User: The target is a bacteriocin from Alphaproteobacteria: MDHTDLPEDLAQALEETGAQAGWDGYSDELRADALAWIDAARTTTARSKRVDDVARFAGKGLPPTPFQ

The starting antibody Fv, numbered sequentially along each chain, is: VH: QVQLVQSGAEVKKPGSSVKVSCKASGGTFEYYTYSWVRQAPGQGLEYLGWILPDIGITKYNEKFKGRVTITADKSTSTAYMELSSLRSEDTAVYYCARLDFDYDTERWKEYWGQGTMVTVSS VL: DVVMTQSPLSLPVTLGQPASISCRSSQSLLLGDGVNYLYWFQQRPGQSPRRLIYKASNRDSGVPDRFSGSGSGTDFTLKISRVEAEDVGVYYCMQKIQLPYTFGQGTKLEIK

Backbone model:
């Protein structure tokens, strides 16, 4: 039973960029806020950009752009 | 161009409340984080908190013990900071600021409002 | 809270000469990715603050290249390679590793 609650697109982006360790290093609150931000996207293009943002900045040990 | 235009100066009595507005232009209002910072006369800068209007998340400086409330109105592209139970030490210029990231150039830019003087006197 | 300490608090400088401002934090601002969450702001007399430097060493858009930031961990420096009249004002460092985000007490730069 997979207990991973990551959306598939975010999970894939983290793996492809090597950003999983950065994501795992976020606080529980920051991870929840990032997921809420991704879910709030109104279009698939906006969602894709938010997923890419999270992966990019998690890979650098940084919060996604709205939380910086 | 991005502009943050704040409401005018206010004179308040101790124990009252003040609500400062910050109207934003440029970009989609709710997609940015809006911060509030204050500066007492002749003093340094003090961070109050921020809001991301898109999802309604706010974070506050705990030192204000719930006296500060940060809100946003998407329909008017306006962020607000309300400070209640005013004291003389709350006399300060209150600034809003917005942080932008340009994905094409990968550059950051931070914009500031002009400031709103709040004077609390008995 | 993370305490940010600046020195000097007053910095008289001859026009055209370099200036250097130090900032020290009570905790490391360096996270696991090798990035320092240290920011520099300028406030000219009678104006709103303006961000100059983000993440220790990166200039904000429109900031002249005579401004540079350096340092890591707990010790950071803002340098102005050649001070101009428009550089008069108060300079603040700030950390963004944890809330509340905190500023240094400021360094007042004056032309002597």
């Amino acid at each position: 039973m997979d207990h991973t609650d990551l959306p598939e697109d975010l999970a894939q982006a983290l793996e492809e960029t090597g950003a999983q360790a950065g994501w795992d290093g976020y606080s529980d609150e920051l991870r929840a806020d990032a997921l809420a931000w991704i879910d709030a996207a109104r279009t698939t293009t906006a969602r894709s950009k938010r997923v890419d943002d999270v992966a990019r900045f998690a890979g650098k040990g940084l919060p996604p752009t709205p939380f910086q | 161009q991005v502009q943050l235009v704040q409401s005018g100066a206010e004179v308040k009595k101790p124990g009252s409340s003040v609500k400062v507005s910050c109207k934003a232009s440029g970009g989609t209002f709710e997609y940015y984080t809006y911060s509030w910072v204050r500066q007492a006369p002749g003093q340094g800068l003090e961070y109050l908190g921020w809001i991301l209007p898109d999802i309604g998340i706010t974070k506050y400086n705990e030192k204000f013990k719930g006296r500060v409330t940060i809100t946003a109105d998407k329909s008017t592209s306006t962020a607000y900071m309300e400070l209640s139970s005013l004291r003389s030490e709350d006399t300060a210029v209150y600034y809003c600021a917005r942080l932008d990231f340009d994905y094409d150039t990968e550059r950051w830019k931070e914009y500031w409002g002009q400031g709103t003087m709040v004077t609390v006197s008995s | 809270d993370v305490v940010m300490t600046q020195s000097p608090l007053s910095l008289p400088v001859t026009l055209g000469q370099p200036a250097s401002i130090s900032c020290r934090s009570s905790q490391s601002l360096l996270l696991g990715d090798g990035v320092n969450y240290l920011y520099w702001f300028q406030q000219r007399p009678g104006q709103s603050p303006r961000r100059l430097i983000y993440k220790a060493s990166n200039r904000d858009s429109g900031v002249p290249d005579r401004f540079s930031g350096s340092g890591s961990g707990t010790d950071f420096t803002l340098k102005i390679s050649r001070v101009e009249a428009e550089d008069v004002g108060v300079y603040y460092c700030m950390q963004k590793i944890q809330l509340p985000y905190t500023f240094g007490q400021g360094t007042k730069l004056e032309i002597k």

Expert: All structures and changes in binding here are predictions, not measurements.

User: Light-chain Y101 has no steady target contact. What does Y to F at position 101 do?

Expert: It is predicted to be harmless. F101 makes no steady contact either, so the hydroxyl seems dispensable, although light-chain K55 stops touching target L62. The starting design remains the current lead.

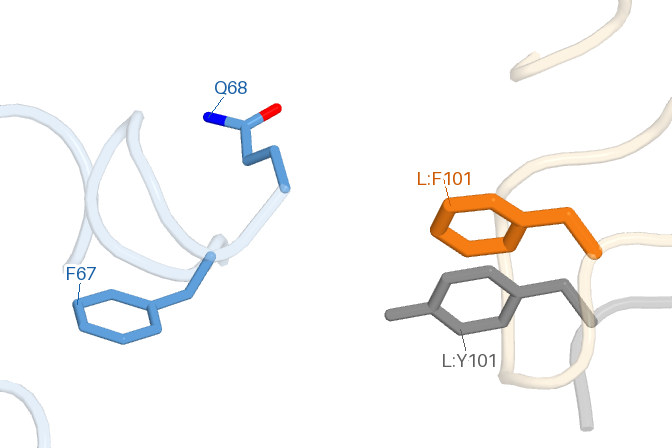
Light-chain Y to F at position 101, with the old side chain gray, the new orange, and target F67 and Q68 blue. In every panel, a dashed line is a polar contact in that particular model; the description keeps to bonds found in a majority of the models.

User: Heavy-chain T33 hydrogen-bonds to the backbone of target P66. What about T to F at position 33?

Expert: This is predicted to impair binding severely. No reliable pose emerges; plausibly, a ring cannot substitute for the bonding hydroxyl.

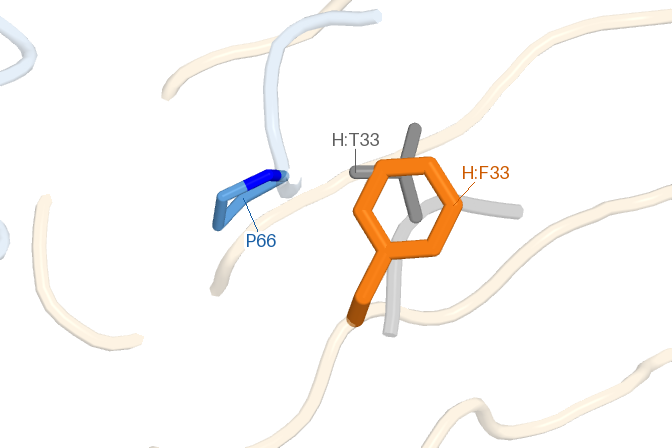
Heavy-chain T to F at position 33, with target P66.

User: And heavy-chain T to M at position 33 plus K to R at position 59, where lysine forms salt bridges with target E29 and D33?

Expert: By the model, this variant is far less likely to bind. It cannot be placed confidently. Methionine lacks the hydroxyl and arginine reshapes the charged group, so either could be responsible.

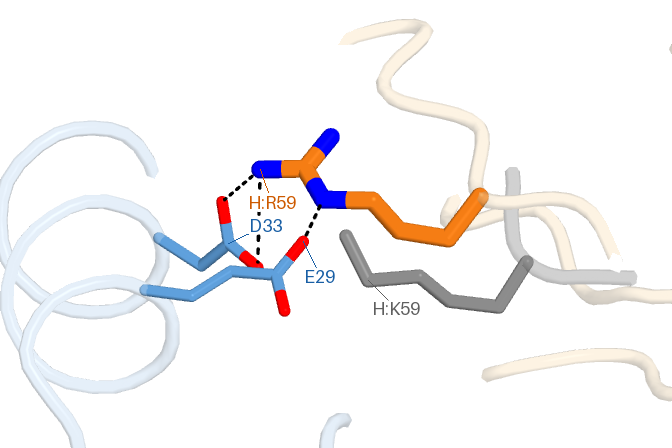
Heavy-chain K to R at position 59, with target E29 and D33.

User: Heavy-chain Y103 rests against target D53 and hydrogen-bonds to it and T65. How does Y to R at position 103 fare?

Expert: It is predicted to be very harmful. The pose is uncertain, but a charge complementary to target D53 apparently cannot replace tyrosine's ring and hydroxyl.

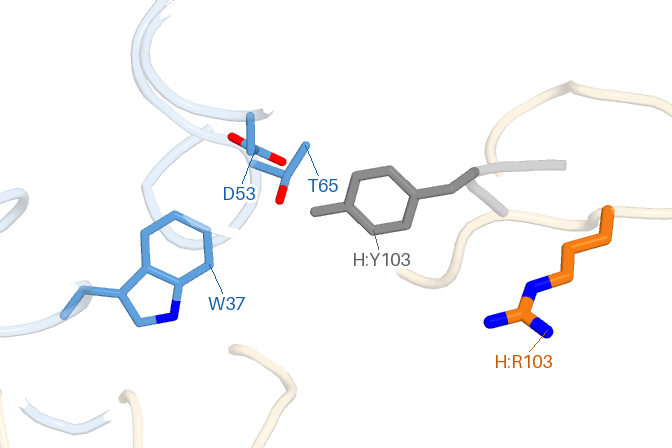
Heavy-chain Y to R at position 103, overlaid on the earlier pose, with target W37, D53 and T65.

User: Heavy-chain L99 grazes target Q68. What follows from L to Q at position 99?

Expert: The mutation is predicted to improve binding, and this variant becomes the current lead. Q99 also only grazes Q68, and light-chain K55 loses its packing against target L62. An amide may suit these polar surroundings, but the contacts do not explain the gain.

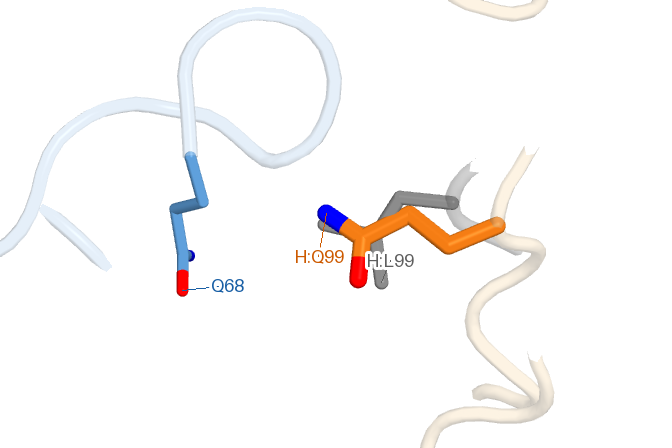
Heavy-chain L to Q at position 99, with target Q68.

User: Heavy-chain I57 lies against target D33, and heavy-chain W108 against target T65 and Q68. What about I to L at position 57 with W to L at position 108?

Expert: Together they are predicted to be very harmful. No dependable pose remains. Losing the broad tryptophan ring is a plausible cause, though neither mutation is tested alone.

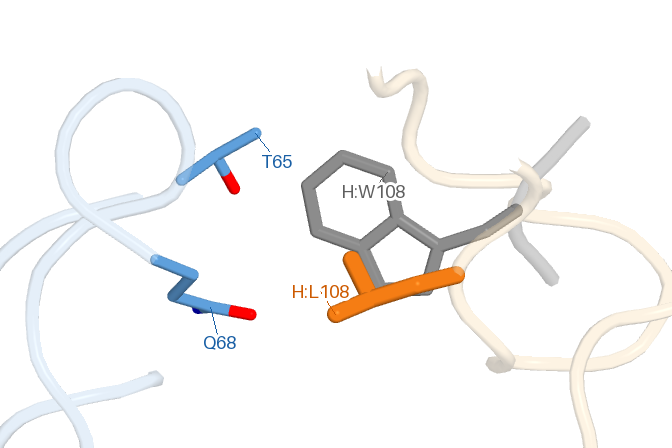
Heavy-chain W to L at position 108, with target T65 and Q68.

User: Suppose the heavy-chain threonine bonded to target P66 shrinks, with T to A at position 33?

Expert: That variant is less likely to bind, by the model. Alanine only brushes P66, and a salt bridge from heavy-chain E30 to target R42 disappears. This suggests the hydroxyl matters beyond size alone.

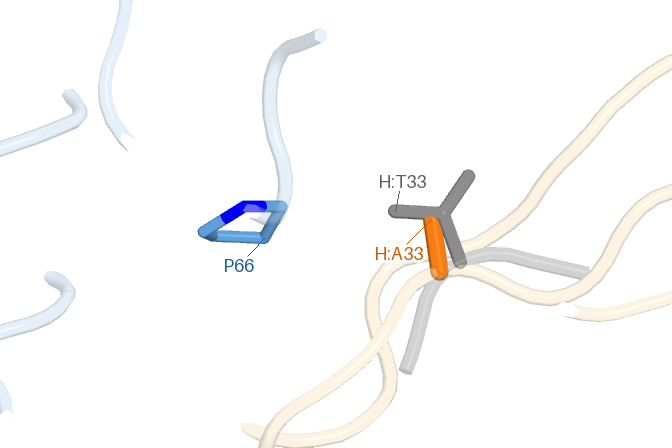
Heavy-chain T to A at position 33, with target P66.

User: Heavy-chain D54 forms salt bridges with target R42 and R50, while light-chain L29 has no steady contact. What of heavy-chain D to F at position 54 with light-chain L to V at position 29?

Expert: The pair is predicted to impair binding greatly. There is no trustworthy pose. Phenylalanine may crowd the target, but the light-chain mutation could also contribute.

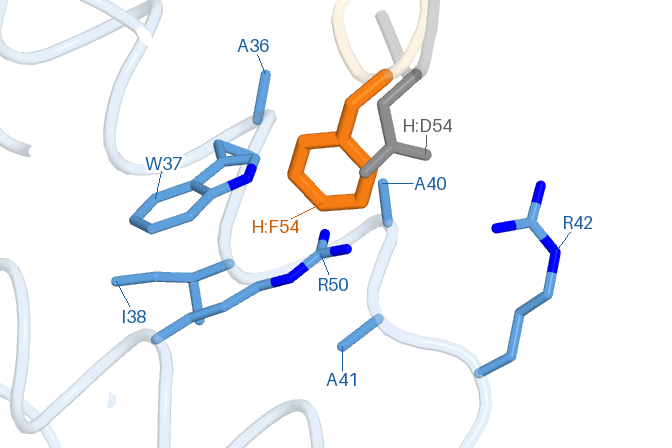
Heavy-chain D to F at position 54, overlaid on the earlier pose, with target A36, W37, I38, A40, A41, R42 and R50.

User: Heavy-chain E30 touches target R42 and pairs with its charge. Does E to Q at position 30 matter?

Expert: Predicted binding is about the same, so the current lead stays. Q30 has no lasting contact, suggesting this salt bridge adds little.

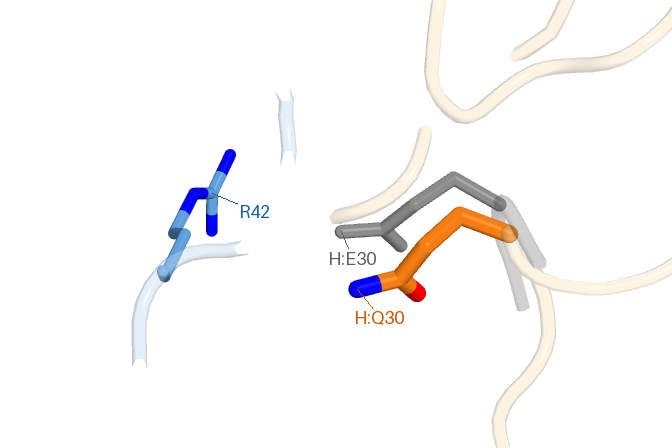
Heavy-chain E to Q at position 30, with target R42.

User: Heavy-chain I55 sits against target A36, W37 and F67. What happens with I to A at position 55?

Expert: The variant is far more likely to bind, by the model, and becomes the current lead. Alanine only skims target A36, W37 and A40, but heavy-chain W50 and I57 gain packing against target F67, and heavy-chain L52 against target W37. The smaller residue probably lets its neighbours settle onto these aromatic rings.

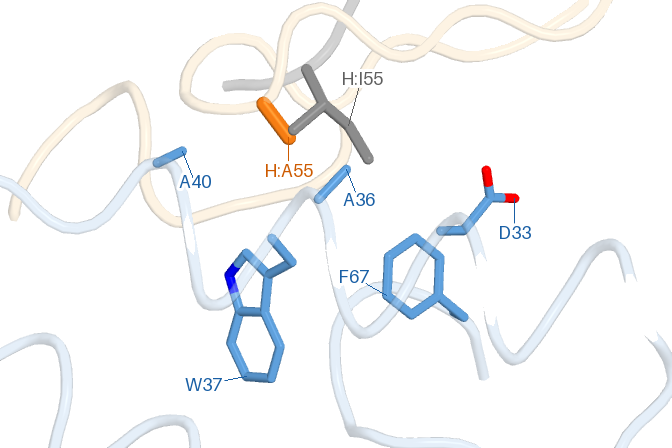
Heavy-chain I to A at position 55, with target D33, A36, W37, A40 and F67.

User: Heavy-chain F101 contacts target F57 and T65. How about F to Y at position 101?

Expert: It is predicted to be harmless, but is not kept. Tyrosine makes the same contacts, so the shared ring seems to do the work.

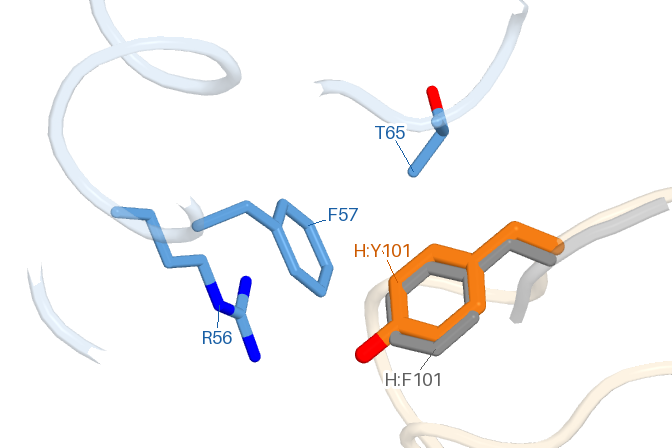
Heavy-chain F to Y at position 101, with target R56, F57 and T65.

User: Heavy-chain L52 nestles against target W37, P66 and F67. And L to I at position 52?

Expert: That is predicted to be very harmful. Isoleucine keeps P66 and F67 but loses W37. Heavy-chain D54 loses its bridge to target R42, and light-chain D33 and V35 lose target G61 and L62, respectively. Branching nearer the backbone may disturb how both chains sit.

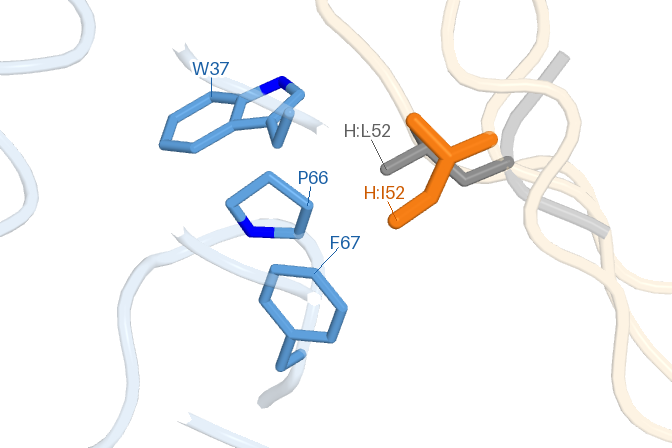
Heavy-chain L to I at position 52, with target W37, P66 and F67.

User: Heavy-chain A55 lightly touches target A36, W37 and A40. What does A to G at position 55 do?

Expert: It is predicted to impair binding sharply. Glycine has no steady contact and the pose shifts. Heavy-chain E30 and D54 lose their bridges to target R42, and light-chain V35 leaves target L62. Alanine may be small enough to fit while restraining the loop better than glycine.

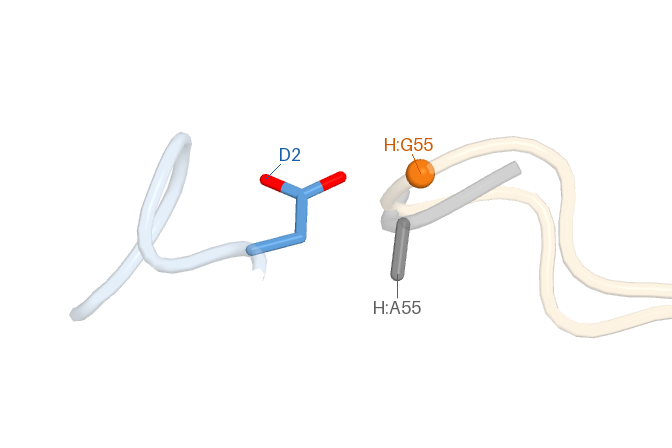
Heavy-chain A to G at position 55, with the old binder overlaid on the new pose and target D2 drawn.

User: What about heavy-chain T to K at position 33, replacing the threonine bonded to target P66?

Expert: The mutation is predicted to be harmful. Lysine bonds to the backbone of target Q68 instead, while heavy-chain D54 trades its bridge to target R42 for packing against A40. Threonine's short reach to P66 seems to fit better.

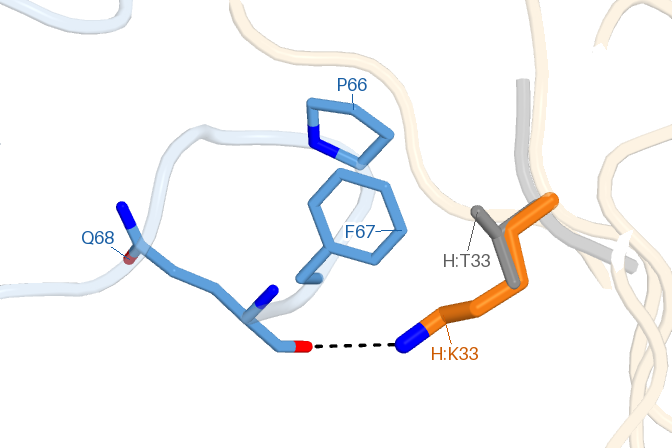
Heavy-chain T to K at position 33, with target P66, F67 and Q68.

User: Heavy-chain D54 bridges to target R42 and R50, and light-chain Y37 grazes target L62 and P63. How does heavy-chain D to A at position 54 fare with light-chain Y to F at position 37?

Expert: The combination is predicted to be helpful and becomes the current lead. A54 just brushes target A40 and R50, while F37 presses against target L62 and Q68. Light-chain L31 gains target L62 and P63, and light-chain G32 forms a backbone hydrogen bond with target G61, which light-chain D33 releases. Closer light-chain packing may outweigh the lost salt bridges, but neither mutation can be credited alone.

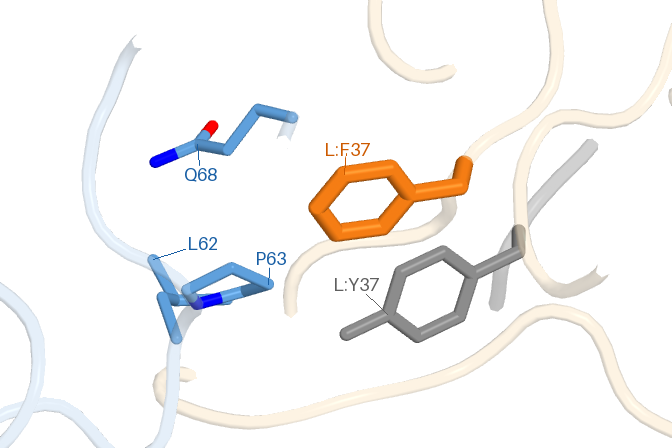
Light-chain Y to F at position 37, with target L62, P63 and Q68.

User: Heavy-chain Y103 now lies against target K49 and D53, hydrogen-bonding to D53 and T65. What of Y to E at position 103?

Expert: By the model, this variant is much less likely to bind. Glutamate holds no steady contact, heavy-chain F101 loses target F57 and T65, and heavy-chain E106 loses its bridge to target R56. As with arginine, losing tyrosine probably matters, here perhaps compounded by repulsion from target D53.

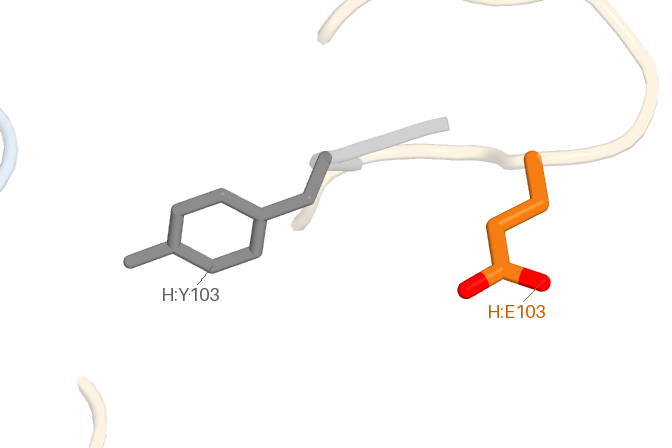
Heavy-chain Y to E at position 103, with the old binder overlaid on the new pose and no target residue near enough to draw.

User: Light-chain V35 touches target L62. What about V to L at position 35?

Expert: It is predicted to leave binding about unchanged, and the current lead stands. Leucine still meets L62, though light-chain L31 loses that contact and light-chain G32 loses its bond to target G61. Either hydrophobic side chain seems acceptable.

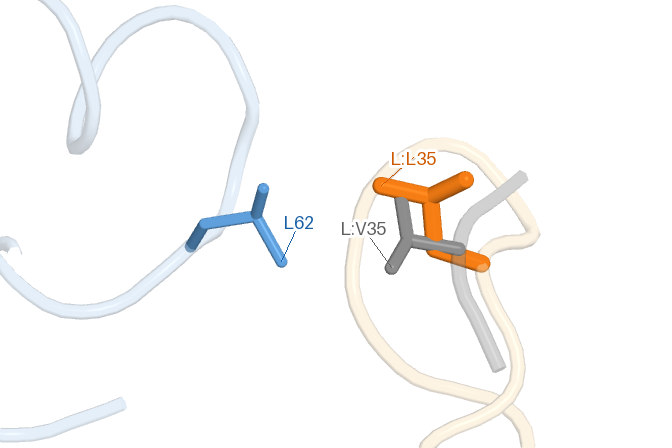
Light-chain V to L at position 35, with target L62.

User: Which design is best overall?

Expert: The current lead, which is far more likely to bind than the start, by the model: VH: QVQLVQSGAEVKKPGSSVKVSCKASGGTFEYYTYSWVRQAPGQGLEYLGWILPAAGITKYNEKFKGRVTITADKSTSTAYMELSSLRSEDTAVYYCARQDFDYDTERWKEYWGQGTMVTVSS VL: DVVMTQSPLSLPVTLGQPASISCRSSQSLLLGDGVNFLYWFQQRPGQSPRRLIYKASNRDSGVPDRFSGSGSGTDFTLKISRVEAEDVGVYYCMQKIQLPYTFGQGTKLEIK

It carries heavy-chain D to A at position 54, I to A at position 55 and L to Q at position 99, plus light-chain Y to F at position 37. Its interface is confidently predicted, with heavy-chain Q99 now hydrogen-bonding to the backbone of target Q68.

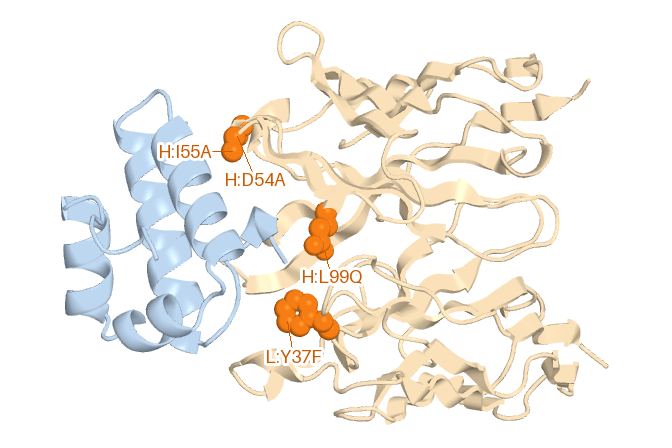
The final complex, with the target pale blue, the binder pale orange and side chains differing from the start as orange spheres.

User: What does this target want from a binder?

Expert: The predictions favor hydrophobic packing around target W37, P66 and F67 from heavy-chain W50, L52 and I57, with a small alanine at heavy-chain 55. They favor heavy-chain T33 for bonding to the target's backbone, Y103 for target D53 and T65, and an aromatic ring at heavy-chain 101. Light-chain L31, V35 and F37 cover target L62. Heavy-chain K59 and E106 supply complementary charges and W108 adds packing, though their separate contributions are untested.

In the heavy chain, the predictions argue against replacing T33 or Y103, and against isoleucine at 52 or glycine at 55. Bulk at 54 is also suspect, but only from a paired mutation.